The target was a UspA domain-containing protein from Secundilactobacillus.

Target sequence: MPEQGNYVVVAMENTKNANRIFKYAIELAEERHKAVYGIYVIDTVQNLPYDEDQWETWIETQEALGTFNMQRHSEMAAEADIRFIWSVMYGDPVRKIARFANLDNVCHLVMGAYGERHLAMDLLGHKVPEILSHVRENVTLVH

Starting binder sequence: MKKKKKKKKLIKKMLKFAKRILDKNRKTNRNEGAIEIFLRFIEKIEGSTEKEMFEAFREFLVELDEQEDEPPI

Structure prediction before any mutation:
Amino acid sequence: MPEQGNYVVVAMENTKNANRIFKYAIELAEERHKAVYGIYVIDTVQNLPYDEDQWETWIETQEALGTFNMQRHSEMAAEADIRFIWSVMYGDPVRKIARFANLDNVCHLVMGAYGERHLAMDLLGHKVPEILSHVRENVTLVH
Amino acid sequence: MKKKKKKKKLIKKMLKFAKRILDKNRKTNRNEGAIEIFLRFIEKIEGSTEKEMFEAFREFLVELDEQEDEPPI
């Protein structure tokens, strides 16, 4: 049976592991002749500062970090001749990642694995079991 | 008195922030779903503590974003 879907979805993190996660998604897409769709979810549910005077600076920082990572990843995708598009999103990473991973034109989800240190980073790690419970596609967890 | 004024200022900041997020997503259509979500948020924060208002606000932002989340693929 031919593989379903045209996209490997990669859930991007603002961590030092971001490049390793993305490289794995690119390699998988090369192997399967697929495109890559990157999603960067700014967690406004858990990470919105309680000090509302800091919200604008916080969101601008998150958007800038996401854009910087995606520009770098665009260069990596171009070098591999892989079609890459990406989005910055807001809300609950569990819901967002599962929704996009379950789209009819998506065949695979790549994301970082649980087990990273808890040094106040925007990590998906503790959310991984919940995300997996909602995803119907194959998932690769990158350590 | 001071509590009511502080709460009103917080609500204004919350709405300004929500508008920024909606504008960043470049959504021009404010459908009936978004209005209903906004009204539920306002109802939830009546009589709420600041902590409860922040919790309600986080859910409100999630609900709004789900209404306007159109996949590019």
């Amino acid at each position: 049976m031919p593989e379903q879907g045209n996209y490997v979805v990669v859930a991007m993190e603002n961590t030092k592991n971001a490049n390793r996660i993305f490289k794995y998604a690119i390699e998988l897409a090369e192997e399967r002749h697929k495109a890559v769709y990157g999603i960067y979810v700014i967690d406004t549910v858990q990470n919105l500062p309680y000090d509302e005077d800091q919200w604008e600076t916080w969101i601008e920082t998150q958007e800038a970090l996401g854009t910087f990572n995606m520009q770098r990843h665009s260069e990596m995708a171009a070098e591999a001749d892989i079609r890459f598009i990406w989005s910055v999103m807001y809300g609950d990473p569990v819901r967002k990642i599962a929704r996009f991973a379950n789209l009819d034109n998506v065949c695979h989800l790549v994301m970082g694995a649980y087990g990273e240190r808890h040094l106040a980073m925007d990590l998906l790690g503790h959310k991984v079991p919940e995300i997996l419970s909602h995803v119907r596609e194959n998932v690769t967890l990158v350590h | 008195m001071k509590k009511k004024k502080k709460k009103k200022k917080l609500i204004k900041k919350m709405l300004k922030f929500a508008k920024r997020i909606l504008d960043k997503n470049r959504k021009t259509n404010r459908n009936e779903g978004a209005i209903e979500i906004f009204l539920r948020f306002i109802e939830k924060i009546e009589g709420s503590t600041e902590k409860e208002m922040f919790e309600a606000f986080r859910e409100f932002l999630v609900e709004l974003d789900e209404q306007e989340d159109e996949p590019p693929i």

All structures and effects described here came from a prediction model rather than measurement, and real binding may differ.

## Candidate 1: Met14Leu

Met14Leu, in the binder's first helix, came out behind in the prediction. Methionine had rested against the target's Trp55, whereas the leucine variant could not be placed with confidence. A shorter, branched side chain may have fitted the indole less well in this setting. The starting design remained the baseline.

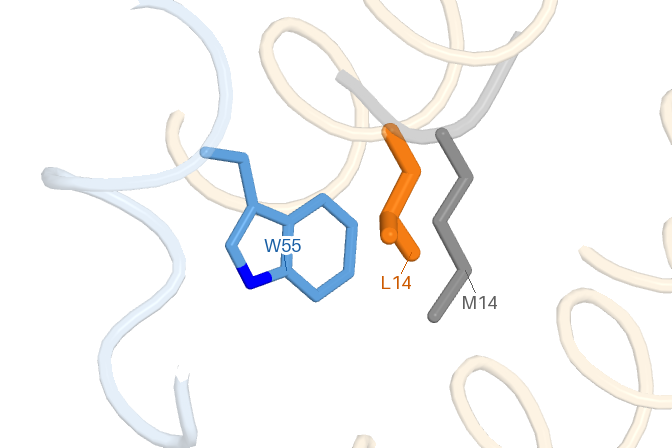
Met14Leu beside the target's Trp55, with the old side chain in gray, the new one in orange and the target in blue. Here and below, any dashes link polar atoms that lie close in one sampled model; the description keeps to bonds found in a majority of the models.

## Candidate 2: Pro71Val

Predicted affinity was essentially unchanged by Pro71Val, in the binder's C-terminal tail. Proline had lain against the target's Phe100 and Leu103, while valine only grazed Arg99 and Leu103. Elsewhere, binder Asn25 gained a hydrogen bond to the backbone of target Tyr90, and binder Arg20 lost its salt bridge to target Glu63. Gains and losses may have canceled, and proline stayed.

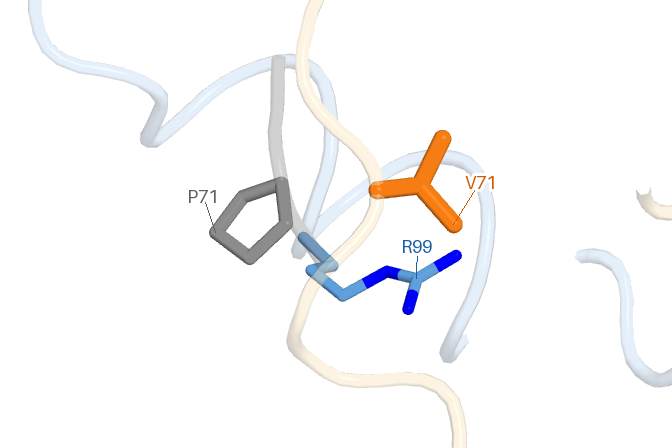
Pro71Val near the target's Arg99, with the old binder laid onto the new pose.

## Candidate 3: Leu10Phe

Leu10Phe, in the first helix, was computed to be neutral. Leucine had touched the target's Glu52, and phenylalanine reached Trp55 as well. The added aromatic contact brought no clear benefit, so it was not carried forward.

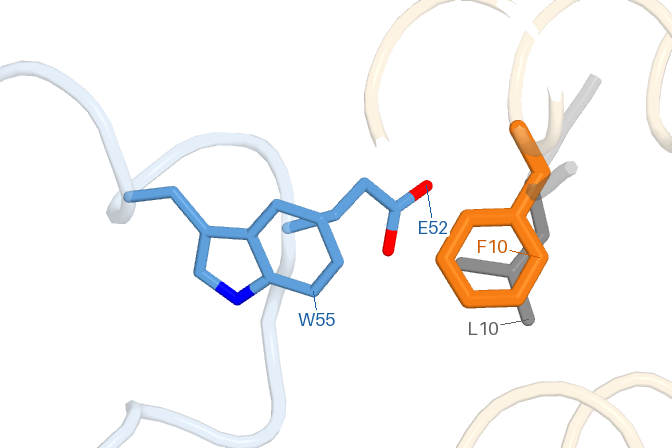
Leu10Phe with the target's Glu52 and Trp55.

## Candidate 4: Asp69Glu

The tail replacement Asp69Glu came out level with the baseline in the prediction. Like aspartate, glutamate formed a salt bridge with the target's Lys96, leaned on Phe100 and hydrogen-bonded to Arg99 through its own backbone. The longer acid did the same job, and aspartate was retained.

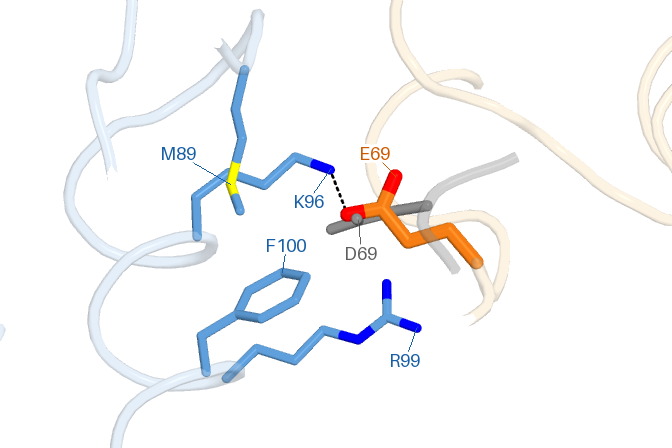
Asp69Glu among the target's Met89, Lys96, Arg99 and Phe100.

## Candidate 5: Pro71Gln

With Pro71Gln, predicted affinity was lower. Proline's contacts with the target's Phe100 and Leu103 gave way to an uncertain binding pose. Since valine had been tolerated, this greasy patch probably suited a compact nonpolar side chain better than a flexible amide. The baseline stood.

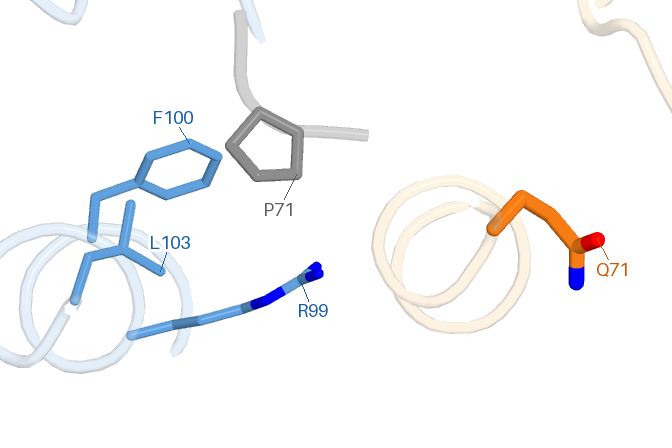
Pro71Gln near the target's Arg99, Phe100 and Leu103, with the variant laid onto the earlier design's pose.

## Candidate 6: Asn25Thr

Asn25Thr, late in the first helix, was computed to be favorable. Asparagine had packed against the target's Tyr90, which threonine only brushed. The contacts did not explain the gain, although a compact side chain may have sat more easily beside the ring. This candidate became the baseline.

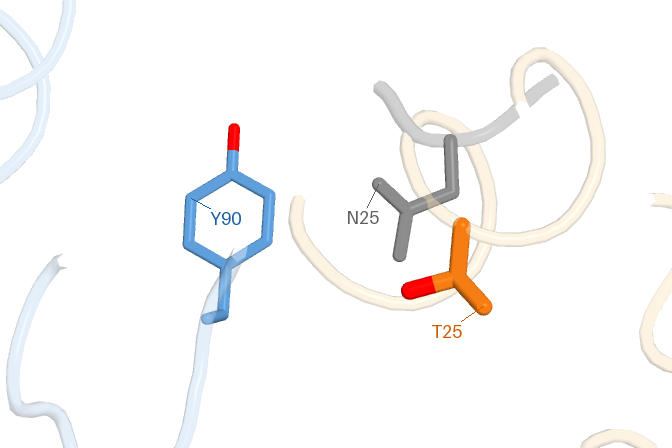
Asn25Thr beside the target's Tyr90.

## Candidate 7: Phe17Thr

Phe17Thr, midway along the first helix, came out ahead in the prediction. Phenylalanine had touched the target's Leu48, Trp55 and Ile59, and threonine kept Trp55 and Ile59. The binder's Leu10 and Lys13 now also reached Trp55, and its Lys6 paired with target Glu52, while salt bridges to target Asp53 and Glu56 disappeared. Removing the bulky ring plausibly let the helix settle around the tryptophan. Thr17 joined the baseline.

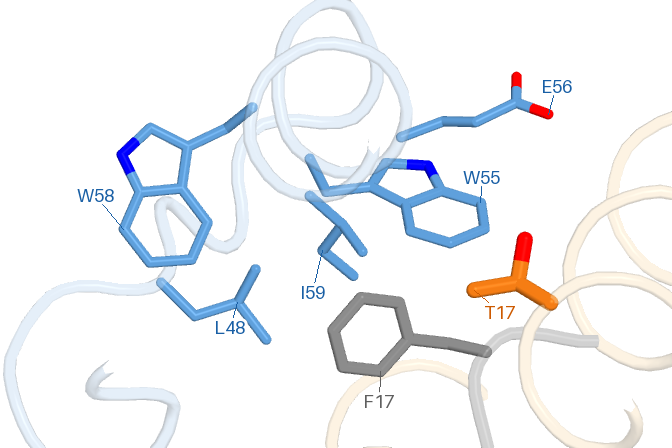
Phe17Thr among the target's Leu48, Trp55, Glu56, Trp58 and Ile59.

## Candidate 8: Asp65Tyr

Predicted affinity was far lower for Asp65Tyr, in the third helix. Aspartate had sat against the target's Gly91, hydrogen-bonded to the backbone of Asp92 and formed salt bridges with Arg95 and Lys96. With tyrosine, no reliable pose emerged. A large neutral ring presumably could not stand in for a small carboxylate in this positively charged niche, and Asp65 was kept.

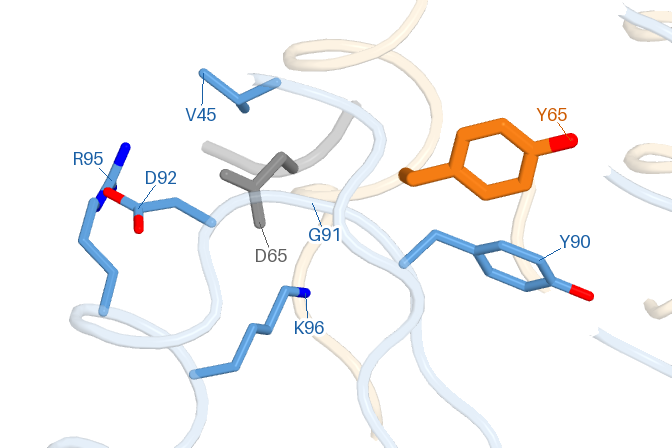
Asp65Tyr near the target's Gly91, Asp92, Arg95 and Lys96.

## Candidate 9: Arg58Ile

Arg58Ile, also in the third helix, was computed to be unfavorable. Arginine had lain against the target's Tyr50, but isoleucine made only glancing contact with Tyr50 and Leu48. The binder's Phe54 and Phe57 also lost their packing on target Glu52 and Leu48, respectively. Arginine's reach and flat guanidinium group probably suited the tyrosine better, and the baseline was unchanged.

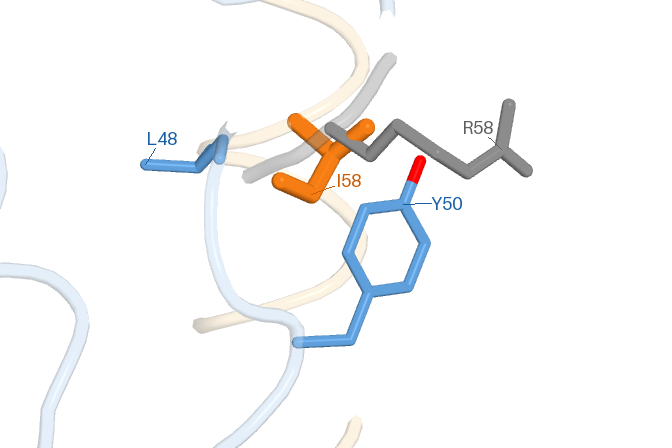
Arg58Ile beside the target's Leu48 and Tyr50.

## Candidate 10: Asp69Gly

Asp69Gly raised predicted affinity. Glycine gave up the salt bridge to the target's Lys96 and the packing on Lys96 and Phe100, but kept the backbone hydrogen bond to Arg99. Meanwhile, binder Thr28 met target Ser87, and binder Asn29 hydrogen-bonded to target Arg99. Neither acid had evidently been needed at position 69, and glycine's small size or flexibility may have let these neighbors approach. The replacement was carried forward.

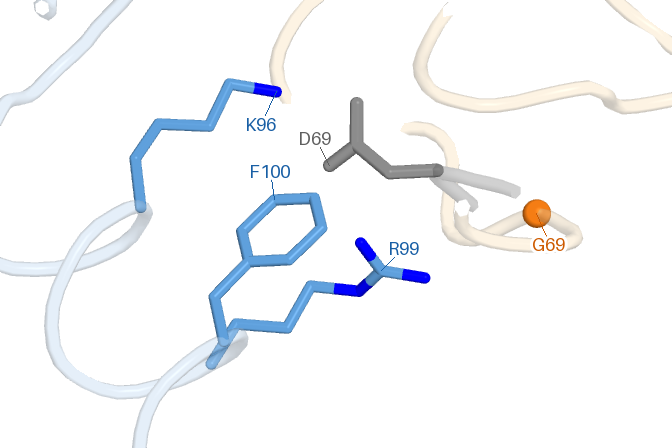
Asp69Gly with the target's Lys96, Arg99 and Phe100.

## Candidate 11: Asp23Lys + Thr25Phe + Thr28Ile

Asp23Lys + Thr25Phe + Thr28Ile, all in the first helix, came out far behind in the prediction. Previously, Asp23 had made no lasting contact, Thr25 had skimmed the target's Tyr90 and Thr28 had rested on its Ser87. The variant had no dependable pose, and this candidate alone could not show which replacement was responsible. None was adopted.

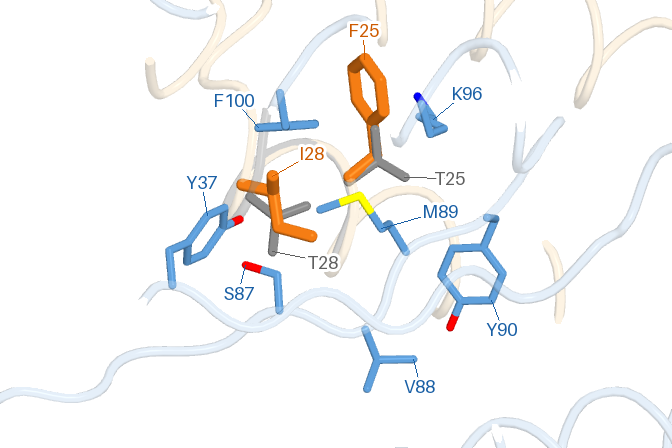
Thr28Ile and Thr25Phe near the target's Ser87, Met89, Tyr90 and Phe100, with the variant laid onto the earlier design's pose.

## Candidate 12: Thr25Phe

On its own, Thr25Phe was computed to be strongly unfavorable. Threonine's light touch on the target's Tyr90 vanished, and phenylalanine found no stable partner. Binder Thr28 left target Ser87, and binder Asp65 lost its hold on target Arg95. The ring was probably too large for this position, and it could have sufficed to explain the preceding result. Thr25 stayed.

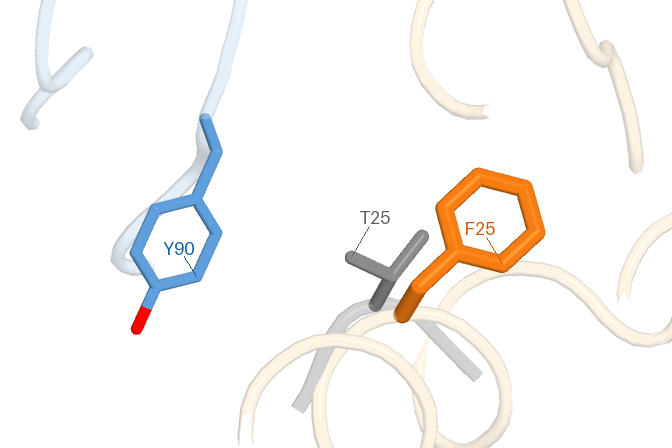
Thr25Phe beside the target's Tyr90.

## Candidate 13: Met14Leu

Met14Leu, now made on a baseline carrying Thr17, Thr25 and Gly69, left predicted affinity about the same. Leucine packed against the target's Trp55 just as methionine had. The contrast with the first candidate suggested that tolerance here depended on the rest of the interface. Methionine was retained.

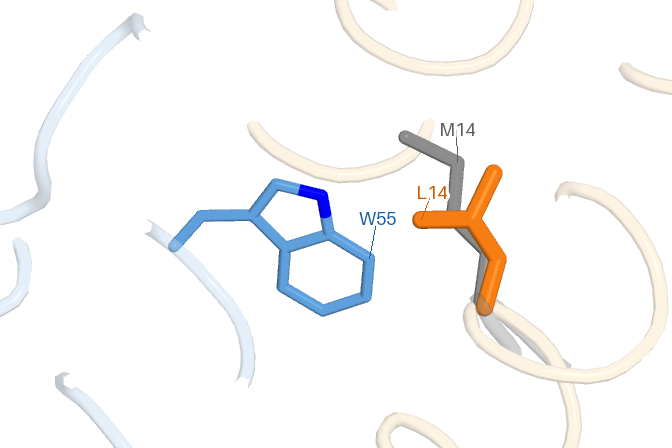
Met14Leu against the target's Trp55.

## Candidate 14: Asn29Arg

For Asn29Arg, in the loop after the first helix, predicted affinity was much lower. Asparagine had hydrogen-bonded to the target's Arg99, whereas arginine made no persistent contact, and binder Thr28 came away from target Ser87. A long cation was probably a poor neighbor for the target's own arginine. The replacement was dropped.

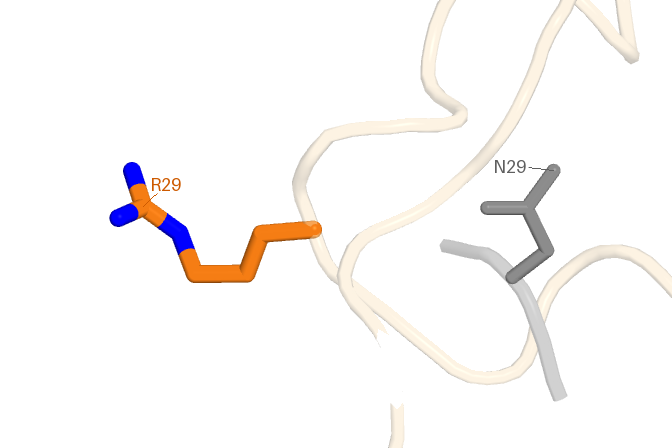
Asn29Arg, with the old binder laid onto the new pose.

## Candidate 15: Asn29Ser

Asn29Ser came out behind in the prediction. The hydrogen bond to the target's Arg99 was again lost, along with binder Thr28's contact with target Ser87, despite a new hydrogen bond from binder Arg58 to target Tyr50. Serine was perhaps too short to reach Arg99 but free of arginine's repulsion, which would fit its milder penalty. Asn29 remained.

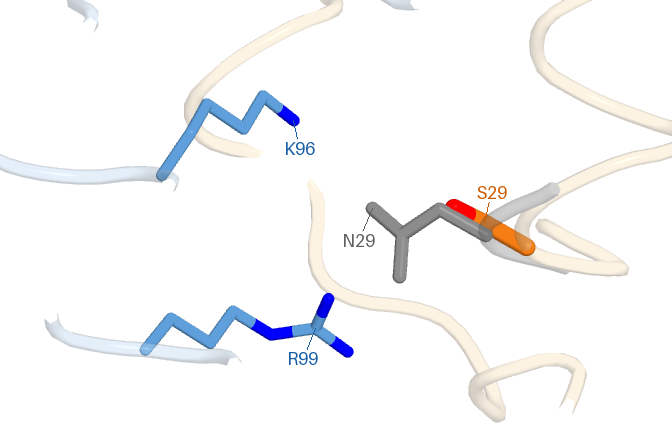
Asn29Ser near the target's Lys96 and Arg99.

## Candidate 16: Ile73Asn

Ile73Asn, at the binder's C-terminus, was computed to be highly unfavorable. Isoleucine had nestled among the target's Tyr7, Tyr37, Ile85 and Leu103, with a backbone hydrogen bond to Asn105. Asparagine abandoned that site and made only a backbone hydrogen bond to target Arg83, while binder Asn29 and Gly69 both let go of target Arg99. The nonpolar side chain had apparently anchored the tail, and it was kept.

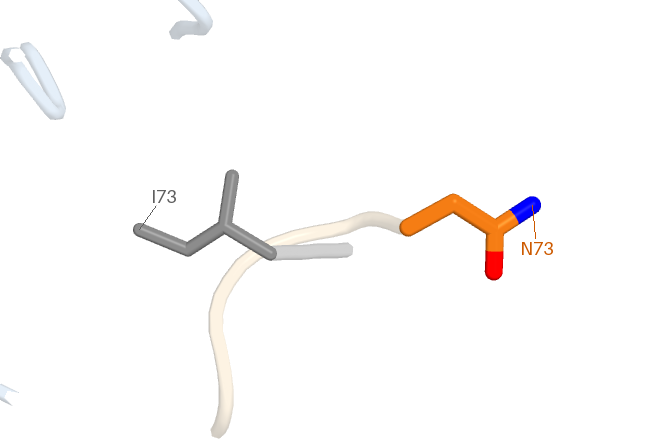
Ile73Asn, with the old binder laid onto the new pose.

## Candidate 17: Thr28Ile + Gly33Lys + Pro72Arg

With Thr28Ile + Gly33Lys + Pro72Arg, predicted affinity was higher. Position 28 exchanged the target's Ser87 for Met89 and Phe100, natural partners for isoleucine. Position 33, in the second helix, had no regular target contact before or after. In the tail, Pro72 had packed on target Tyr37, while arginine only grazed Tyr37 and Phe100.

Binder Glu68 gained salt bridges to target Lys96 and Arg99, although the hydrogen bonds from binder Asn29 to target Arg99 and from binder Ile73 to target Asn105 were lost. The new packing and charge pairing may have outweighed those losses, but no single replacement could be credited. All three entered the baseline.

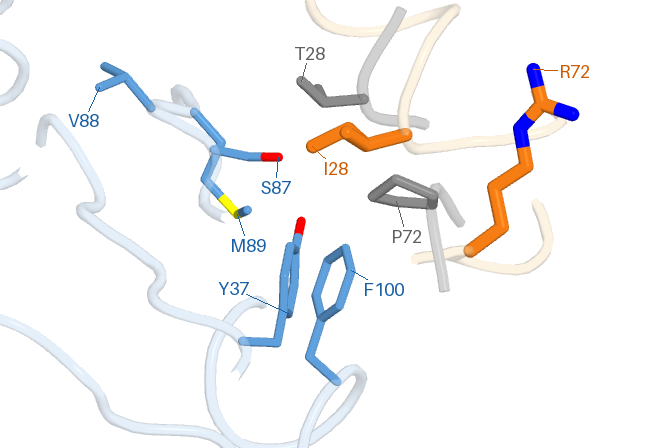
Thr28Ile and Pro72Arg with the target's Tyr37, Ser87, Met89 and Phe100.

## Candidate 18: Lys3Glu + Lys5Glu + Leu22Phe

Lys3Glu + Lys5Glu + Leu22Phe, all in the first helix, came out even in the prediction. None of these positions engaged the target steadily before or after. Binder Arg58 gained a hydrogen bond to the backbone of target Leu48, and binder Lys6 lost its salt bridge to target Glu52. The baseline was left as it was.

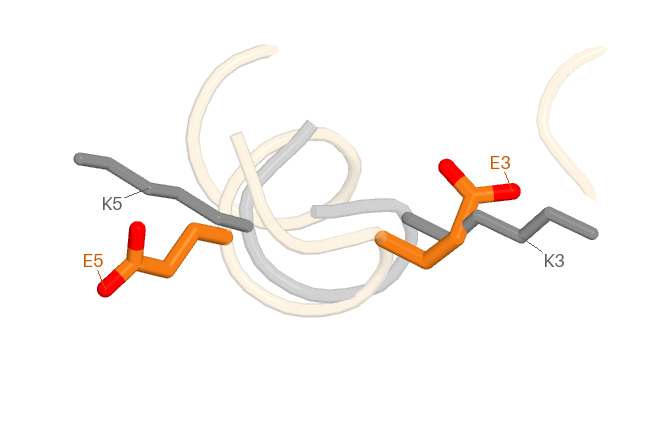
Lys3Glu and Lys5Glu on the binder.

## What the predictions favored

The best design was candidate 17, which carried Phe17Thr + Asn25Thr + Thr28Ile + Gly33Lys + Asp69Gly + Pro72Arg. It had a confidently modelled interface and came out far ahead of the starting design in the prediction.

Final binder sequence: MKKKKKKKKLIKKMLKTAKRILDKTRKINRNEKAIEIFLRFIEKIEGSTEKEMFEAFREFLVELDEQEGEPRI

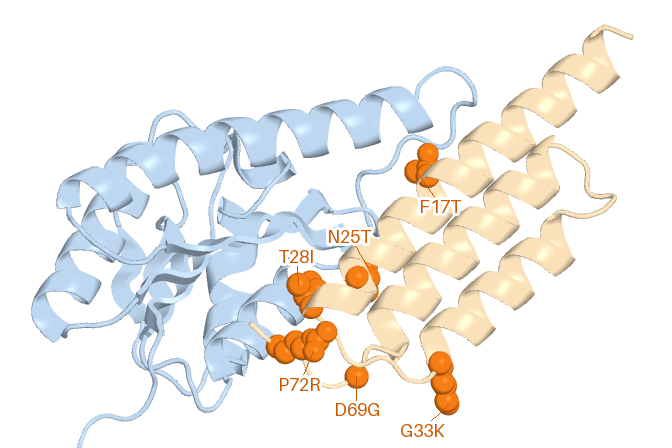
The whole final complex, with the target in pale blue, the binder in pale orange and side chains that differ from the start as orange spheres.

The predictions favored surrounding the target's Trp55 with the binder's Leu10, Lys13, Met14, Thr17, Phe54 and Phe57, with threonine preferred to a bulky ring at position 17. The target's Tyr50 suited the long Arg58 better than isoleucine. Beside the target's Tyr90, where binder Ile21 and Lys24 packed, position 25 did best with compact threonine.

The target's basic patch of Arg95, Lys96 and Arg99 was met by the binder's acidic Asp65 and Glu68, while glycine served better than an acid at position 69. Asparagine was preferred at binder position 29, although its hydrogen bond did not persist in the final model. The neighboring hydrophobic surface called for nonpolar binder residues: Ile73 against Tyr7, Tyr37, Ile85, Phe100 and Leu103, Pro71 against Phe100 and Leu103, and, less certainly, Ile28 against Met89 and Phe100.

The replacements to avoid, according to the predictions, were aromatic rings at binder positions 25 and 65, arginine or serine at 29, and polar amides at 71 and 73.